# Reshaping a nanobody against RecX

A tyrosine on a helix of the regulatory protein RecX from Arcanobacterium lies amid the site studied here, with hydrophobic and charged side chains around it. The binder was a 122-residue nanobody. All structures and shifts in binding below are a computer model's predictions, not measurements.

Target: MVDYAEEADFVRGKRRKKRLSPHEINERRQARNAARTEDEWYALARDVVYRQLAMSDRSEKQLRDALARRDVPEAISEATIKKFRDSGLIDDSKYALAFVRLRAVEKSTSRRKLREELRNRGISGQLAEQALAQVTDTDEYNSAVELVRKKMRASARLEPDVARRRIYGALARRGFSSETIRKAMECAHTDAESDYL

Starting nanobody: QVQLQESGGGLVQAGGSLRLSCAASGRNLGVYLLGWFRQAPGKEREFVAAVEGIDLTTYNADSVKGRFTISRDNAKNTVSLQMNSLKPEDTAVYYCAAGLPPSRRAEDYDYWGQGTQVTVSS

The two are predicted to dock like this:
């Protein structure tokens, strides 16, 4: 059993910490890295991945980035990622499906924007498209309508043409097409008029 | 958050066998070391056995080695403790616990079950 809690970087001191310069911080990091054995590097790599996954779902790229931030050598990172992938604890297909499903529940973004977010997490191509298939044209339209309603309330004090342009821009930045935005704005105006009946 | 529920406790005669089970629920359960602790009246909680999720490596206290076998089913999210050749000194409340590896100290386990009583009669 590896006991790294007493010697690891992740054990914090209990006294008020002295402020260090950027150069002093870098020197301490380099000294710790130079002192680590191969076994200590593997223990650190495993701990990093365990803690990341205990906090939330992670893509393989996110875990590789976390290992890189801790200066884990590439060979050790590759071996560690492979072990976790072979065990099923790293699964980008499952991650992508869950990611898109959560965003669909939130009803706050388009498939175009979700594709970009998946790409930033190292997920593209067929894996990304399989996950995005969970969002239909109808789902996307309904999300746009709900966002327009929210933005209309936030813009109620603006001149109507100014409010319209701002709402349009907000949805365009979330990746909705101009046709979808126009239809969503028509729907939200109809609902507002029917409130007086 | 990890929730743990023990089952399988009871009364058994010395020399007998009993199987404890722990159902775990939560996100990414495979990262956790799952294990068993026990506490007899008037004593501190003591480590019994644990098993890792990633490679199923097991750890056993010396007092139960050869008699108790821990196993884990990641598909069902259960951990089991097969207890053979039971002795009166095995009488205790048995707790399922989850923590991040490695540890045999109770302080390093973040999640605990309610406990199940095991009583071994002479």
């Amino acid at each position: 059993m590896v006991d790294y809690a007493e010697e690891a970087d992740f054990v914090r001191g209990k006294r008020r910490k002295k402020r260090l310069s950027p150069h002093e911080i870098n020197e301490r990091r380099q000294a710790r890295n130079a002192a680590r054995t191969e076994d200590e590097w593997y223990a650190l790599a495993r701990d990093v991945v365990y803690r990341q996954l205990a906090m939330s779902d992670r893509s393989e790229k996110q875990l590789r980035d976390a290992l890189a931030r801790r200066d884990v050598p590439e060979a050790i990172s590759e071996a560690t990622i492979k072990k976790f992938r072979d065990s099923g604890l790293i699964d980008d297909s499952k991650y992508a499906l869950a990611f898109v499903r959560l965003r669909a529940v939130e009803k706050s973004t388009s498939r175009r924007k979700l594709r970009e977010e998946l790409r930033n997490r190292g997920i593209s191509g067929q894996l990304a498209e399989q996950a995005l298939a969970q969002v239909t044209d109808t789902d996307e339209y309904n999300s746009a309508v709900e966002l327009v309603r929210k933005k209309m309330r936030a813009s109620a004090r603006l001149e109507p043409d100014v409010a319209r342009r701002r709402i349009y821009g907000a949805l365009a930045r979330r990746g909705f097409s101009s046709e979808t935005i126009r239809k969503a704005m028509e729907c939200a105006h109809t609902d507002a008029e029917s409130d007086y009946l | 958050q990890v929730q743990l529920q023990e089952s399988g406790g009871g009364l058994v005669q010395a020399g007998g066998s009993l199987r404890l089970s722990c159902a775990a629920s939560g996100r990414n359960l495979g990262v956790y070391l799952l294990g068993w602790f026990r506490q007899a009246p008037g004593k501190e909680r003591e480590f019994v056995a644990a098993v890792e999720g990633i490679d199923l490596t097991t750890y056993n206290a010396d007092s139960v080695k050869g008699r108790f076998t821990i196993s884990r089913d990641n598909a069902k999210n259960t951990v089991s403790l097969q207890m053979n050749s039971l002795k009166p000194e095995d009488t205790a409340v048995y707790y399922c616990a989850a923590g991040l590896p490695p540890s045999r100290r109770a302080e390093d386990y973040d999640y605990w079950g309610q406990g199940t009583q095991v009583t071994v009669s002479s």

Residues are numbered sequentially along each chain, not by an antibody scheme. At the start, the nanobody's CDR1 loop reached RecX's Leu53, Ala54, Asp57 and Leu89, CDR2 met its Arg46, Lys83 and Phe84, and CDR3 lay against its Tyr50 and Arg51. Each mutant was made from the best design so far, the parent, and compared with it.

## Tyr32→Leu/Ile54→Phe/Leu100→Ile/Ser103→Gly

These changes were predicted to weaken binding greatly, and no reliable pose emerged. Ile54 had rested against RecX's Lys83, Phe84 and Leu89, where a phenyl ring may have been too bulky, though the other changes could equally be responsible.

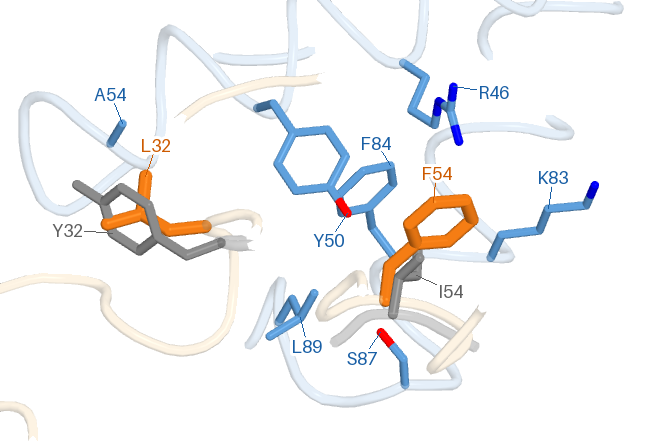
Ile54→Phe and Tyr32→Leu near RecX's Ala54, Phe84 and Leu89, with old side chains gray, new ones orange and target residues blue. Each close-up shows one of several predicted models, with close polar atoms joined by dashes; the description keeps to bonds found in a majority of the models.

## Asp55→Tyr/Leu100→Met

This mutant was a better predicted binder and became the parent. In CDR2, Asp55 had formed a salt bridge with RecX's Lys83. Tyrosine gave that up but lay against both Lys83 and Arg46, whose long aliphatic stems can accommodate a ring. Met100 kept leucine's contacts with the target's Arg51 and Ala54.

RecX's Tyr50 gained packing from Glu52 and Ile54, plus a backbone hydrogen bond from the latter, while CDR1 loosened its hold on Tyr50 and Leu53. Neither change was tested alone.

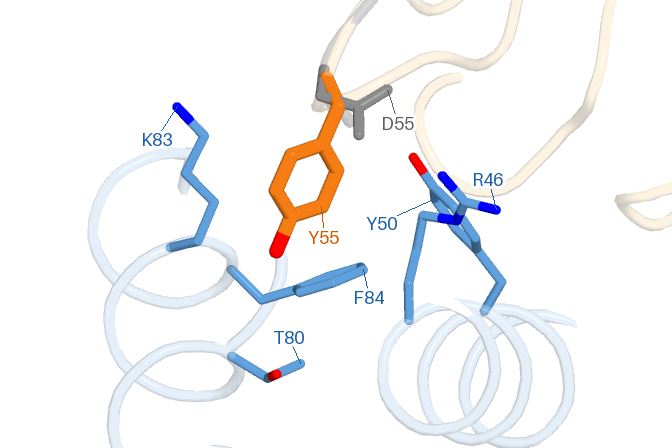
Asp55→Tyr near RecX's Arg46, Lys83 and Phe84, with the old binder laid onto the new pose.

## Gly30→Met/Ile54→Val

Predicted binding strengthened again, and both changes were carried forward. Gly30 had only grazed the target, whereas methionine packed against its Leu89. The smaller Val54 let go of Leu89 but still met Tyr50, Lys83 and Phe84, and Met100 now reached Tyr50 too. The pair may have shared out the hydrophobic surface more comfortably.

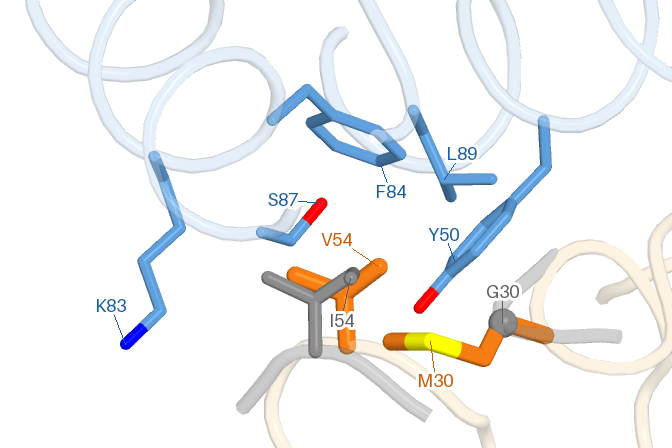
Ile54→Val and Gly30→Met beside RecX's Tyr50, Phe84 and Leu89.

## Val54→Ile/Pro101→Leu/Pro102→Gly/Ser103→Val

The result was a much poorer predicted binder, with a shifted pose. Ile54 regained RecX's Leu89, but CDR3 lost Pro101's packing on Tyr50, its backbone hydrogen bond to Arg51, and Pro102's contact with Asp47. Prolines restrict a backbone, so removing both may have slackened the loop.

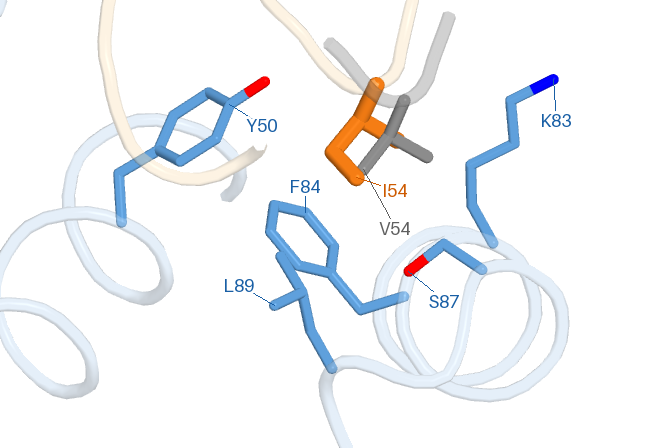
Val54→Ile among RecX's Tyr50, Lys83, Phe84 and Leu89.

## Val54→Pro/Arg105→Lys

The model rated this pair very harmful and could not place the nanobody confidently. Arg105 had no lasting target contact, but Val54's backbone had hydrogen-bonded to RecX's Tyr50. Proline lacks an amide hydrogen and constrains the chain, either of which could have disturbed that arrangement.

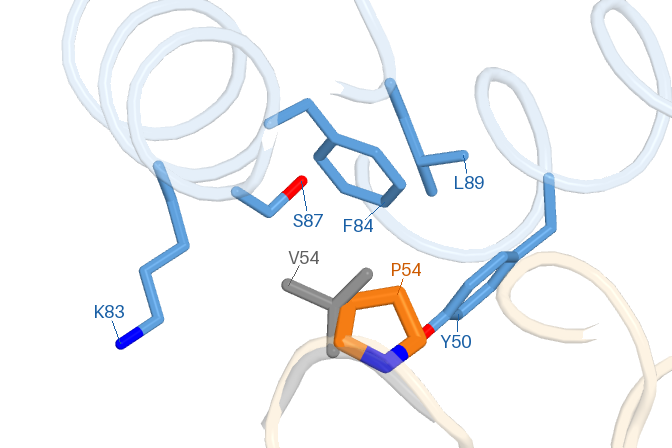
Val54→Pro near RecX's Tyr50 and Phe84, with the mutant laid onto the parent's pose.

## Val31→Gly/Leu33→Ile/Tyr55→Gly/Ser103→Asn

Binding was predicted to weaken sharply, leaving no dependable pose. Val31 had covered RecX's Leu53, Ala54 and Leu89, and Tyr55 its Arg46, Lys83 and Phe84. Glycine has no side chain, so two loops probably lost their packing at once.

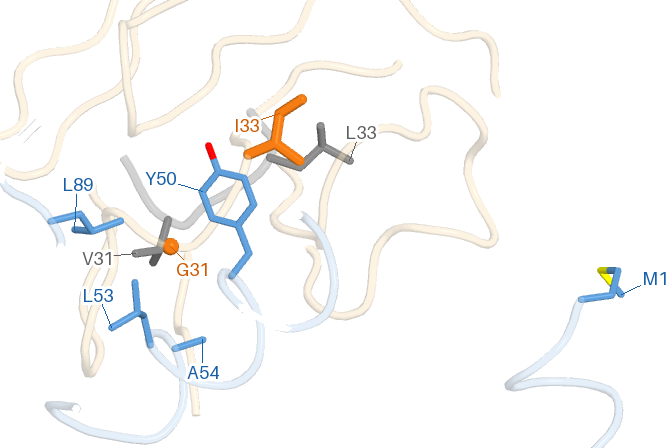
Val31→Gly and Leu33→Ile, shown with RecX's Leu53, Ala54 and Leu89.

## Leu33→Ile/Tyr55→Asp/Ser103→Leu/Arg105→Lys

This combination was predicted to be severely harmful, and its pose was uncertain. Only Tyr55 had steadily touched the target. Yet the starting design had docked with aspartate there, so losing the ring seems an incomplete explanation; the other changes may have altered loop shape.

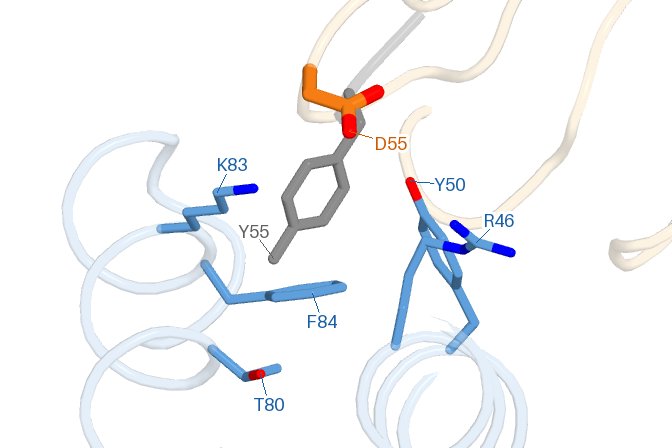
Tyr55→Asp beside RecX's Arg46, Lys83 and Phe84.

## Glu52→Gln/Tyr59→Leu/Pro102→Leu/Ser103→Asp

A far poorer predicted binder resulted, with no convincing complex. Glu52 had hydrogen-bonded to RecX's Tyr50, Tyr59 to its Arg46, and Pro102 had touched its Asp47. Removing a negative charge and a hydroxyl near that arginine plausibly weakened the polar network.

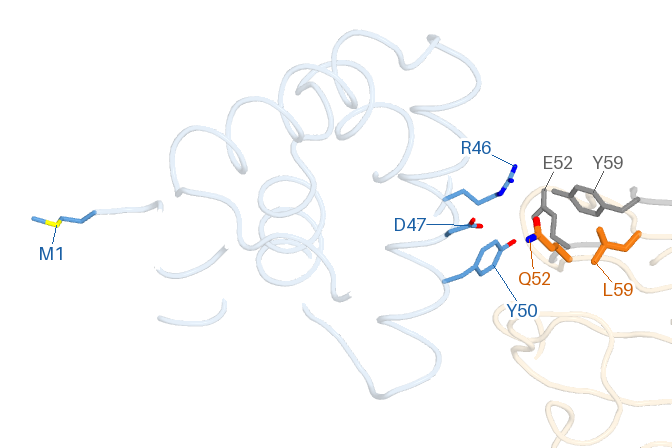
Glu52→Gln and Tyr59→Leu near RecX's Arg46, Asp47 and Tyr50.

## Arg27→Lys/Gly53→Asp

Predicted binding fell steeply. Lys27 lost arginine's faint contact with RecX's Asp57, while Asp53 kept glycine's backbone hydrogen bond to Tyr50. Val31 slipped off the target's Leu89, and Met100 off its Tyr50. These modest losses do not readily explain so large a drop.

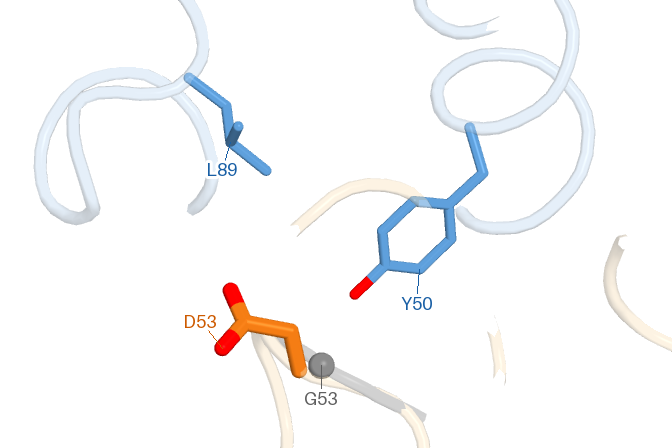
Gly53→Asp with RecX's Tyr50 and Leu89.

## Asn28→Arg/Leu29→Pro/Leu56→Arg/Asp110→Gln

Together these were predicted to be helpful, and the mutant became the parent. Asn28 had merely brushed RecX's Leu53. Arg28 packed against it, hydrogen-bonded to its backbone and formed a salt bridge with Asp57, using both a long stem and a charged tip. Neighbouring Arg27 gained hydrogen bonds to the backbone of the target's Leu53 and Ala54 and packed on Ser56, although Pro101 lost its bond to Arg51.

Arginine suits this helix end, where backbone carbonyls tend to be exposed beside an acidic side chain. The other three new residues made no steady target contact, but may have contributed indirectly.

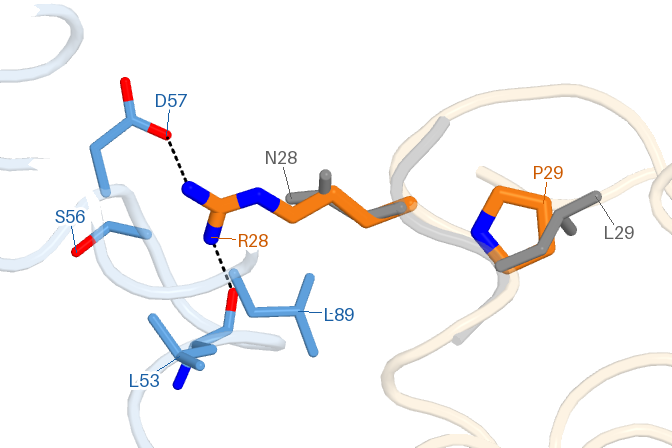
Asn28→Arg and Leu29→Pro near RecX's Leu53, Ser56 and Asp57.

## Met30→Val/Tyr32→Ile/Met100→Trp/Pro102→Asn

This set was predicted to weaken binding drastically, and no trustworthy pose was found. Flexible Met100 had fitted against RecX's Tyr50, Arg51 and Ala54, where rigid tryptophan may not fit. Shorter side chains at 30 and 32 might also have fallen short of the target's Leu89 and Ala54.

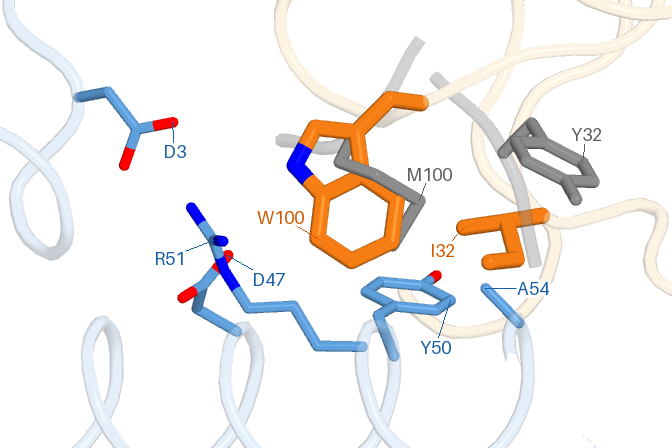
Met100→Trp and Tyr32→Ile beside RecX's Tyr50, Arg51 and Ala54.

## Met30→Gly/Tyr55→Asp/Met100→Leu/Arg105→Lys

This mutant was a poorer predicted binder, though not drastically so. Three positions had reverted to their starting residues. Gly30 hardly reached RecX's Leu89, and Asp55 recovered the Lys83 salt bridge but abandoned Arg46 and Phe84. Leu100 lost the target's Ala54 while gaining a backbone hydrogen bond to Arg51. The new polar contacts apparently did not repay the lost packing.

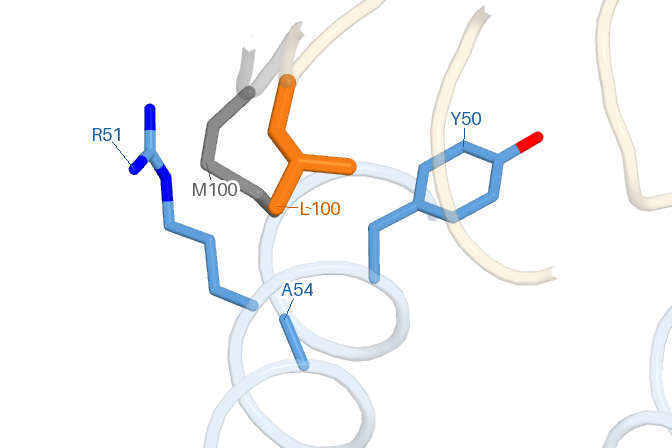
Met100→Leu against RecX's Tyr50, Arg51 and Ala54.

## Val54→Gln/Tyr59→Ser

The pair was predicted to be strongly harmful. Gln54 kept most of valine's contacts but lost RecX's Ser87, and Ser59 lost a marginal touch on Arg46. Farther away, Arg27 gave up its salt bridge to the target's Asp57 as CDR1 contacts rearranged. A polar amide beside Phe84 may have been costly, although the contacts alone leave the size of the loss unexplained.

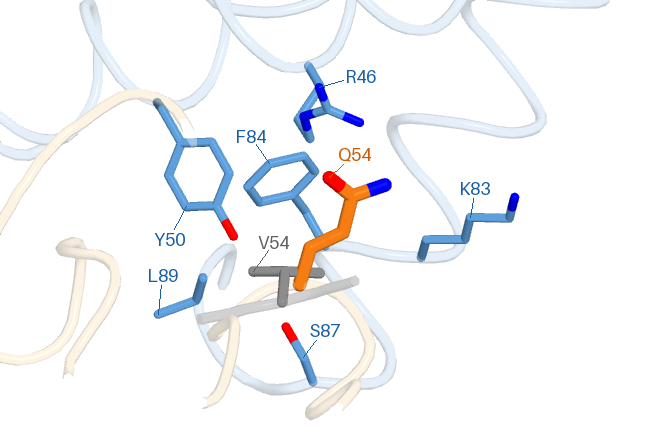
Val54→Gln among RecX's Tyr50, Lys83, Phe84 and Ser87.

## Arg27→Asn/Arg28→Tyr/Met100→Trp/Pro101→Met

Modelled binding weakened greatly, with no settled pose. Both arginines had formed salt bridges with RecX's Asp57, which neutral replacements cannot do. Both CDR3 residues that lay on its Tyr50 also changed, so the cause could sit in either loop.

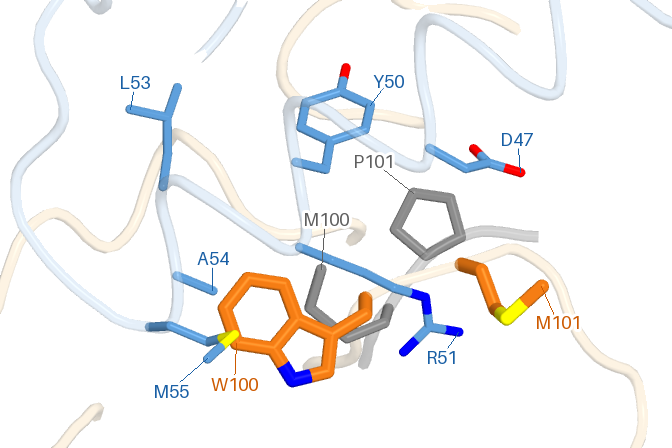
Met100→Trp and Pro101→Met near RecX's Tyr50 and Arg51, with the mutant laid onto the parent's pose.

## Val31→Ile/Val54→Glu

The mutant was a much poorer predicted binder and could not be docked reliably. Glutamate may have paid a price for burying charge beside RecX's Tyr50 and Phe84, or isoleucine may have crowded valine's place against its Leu53, Ala54 and Leu89.

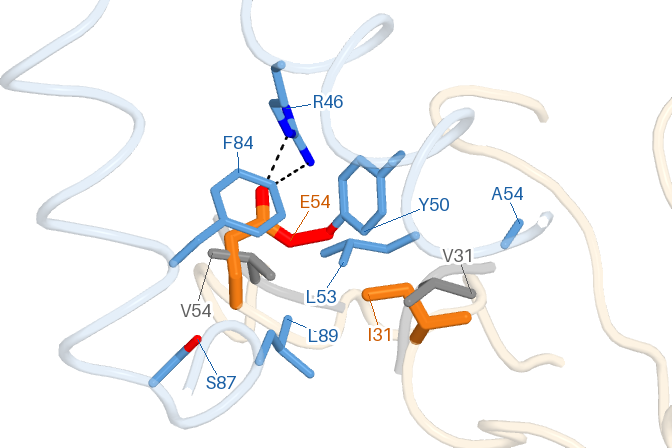
Val54→Glu and Val31→Ile near RecX's Tyr50, Leu53, Phe84 and Leu89.

## What RecX wants from a binder

The best design carried Asn28→Arg/Leu29→Pro/Gly30→Met/Ile54→Val/Asp55→Tyr/Leu56→Arg/Leu100→Met/Asp110→Gln. It was a far better predicted binder than the start, with a moderately confident interface.

Final nanobody: QVQLQESGGGLVQAGGSLRLSCAASGRRPMVYLLGWFRQAPGKEREFVAAVEGVYRTTYNADSVKGRFTISRDNAKNTVSLQMNSLKPEDTAVYYCAAGMPPSRRAEDYQYWGQGTQVTVSS

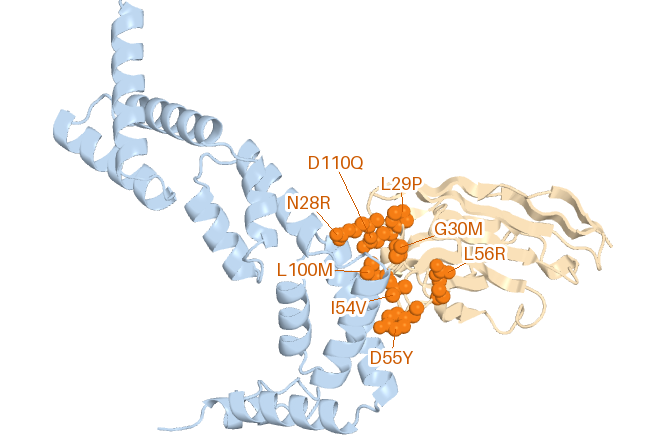
The final complex, with RecX pale blue, the nanobody pale orange and side chains that differ from the start as orange spheres.

The predictions favor surrounding RecX's Tyr50 with the nanobody's Glu52, Val54, Met100 and Pro101. Glu52 also pairs with the target's Arg46, while a tyrosine at binder position 55 covers Arg46, Lys83 and Phe84. In CDR1, they favor arginines at 27 and 28 for RecX's Asp57 and nearby backbone, and Met30, Val31 and Tyr32 for its Leu53, Ala54 and Leu89 patch.

They disfavor mutants with polar, aromatic or proline side chains at binder position 54, tryptophan at 100, glycine in place of packing residues, or replaced CDR3 prolines. Because changes always came in groups, these preferences are inferences from combinations.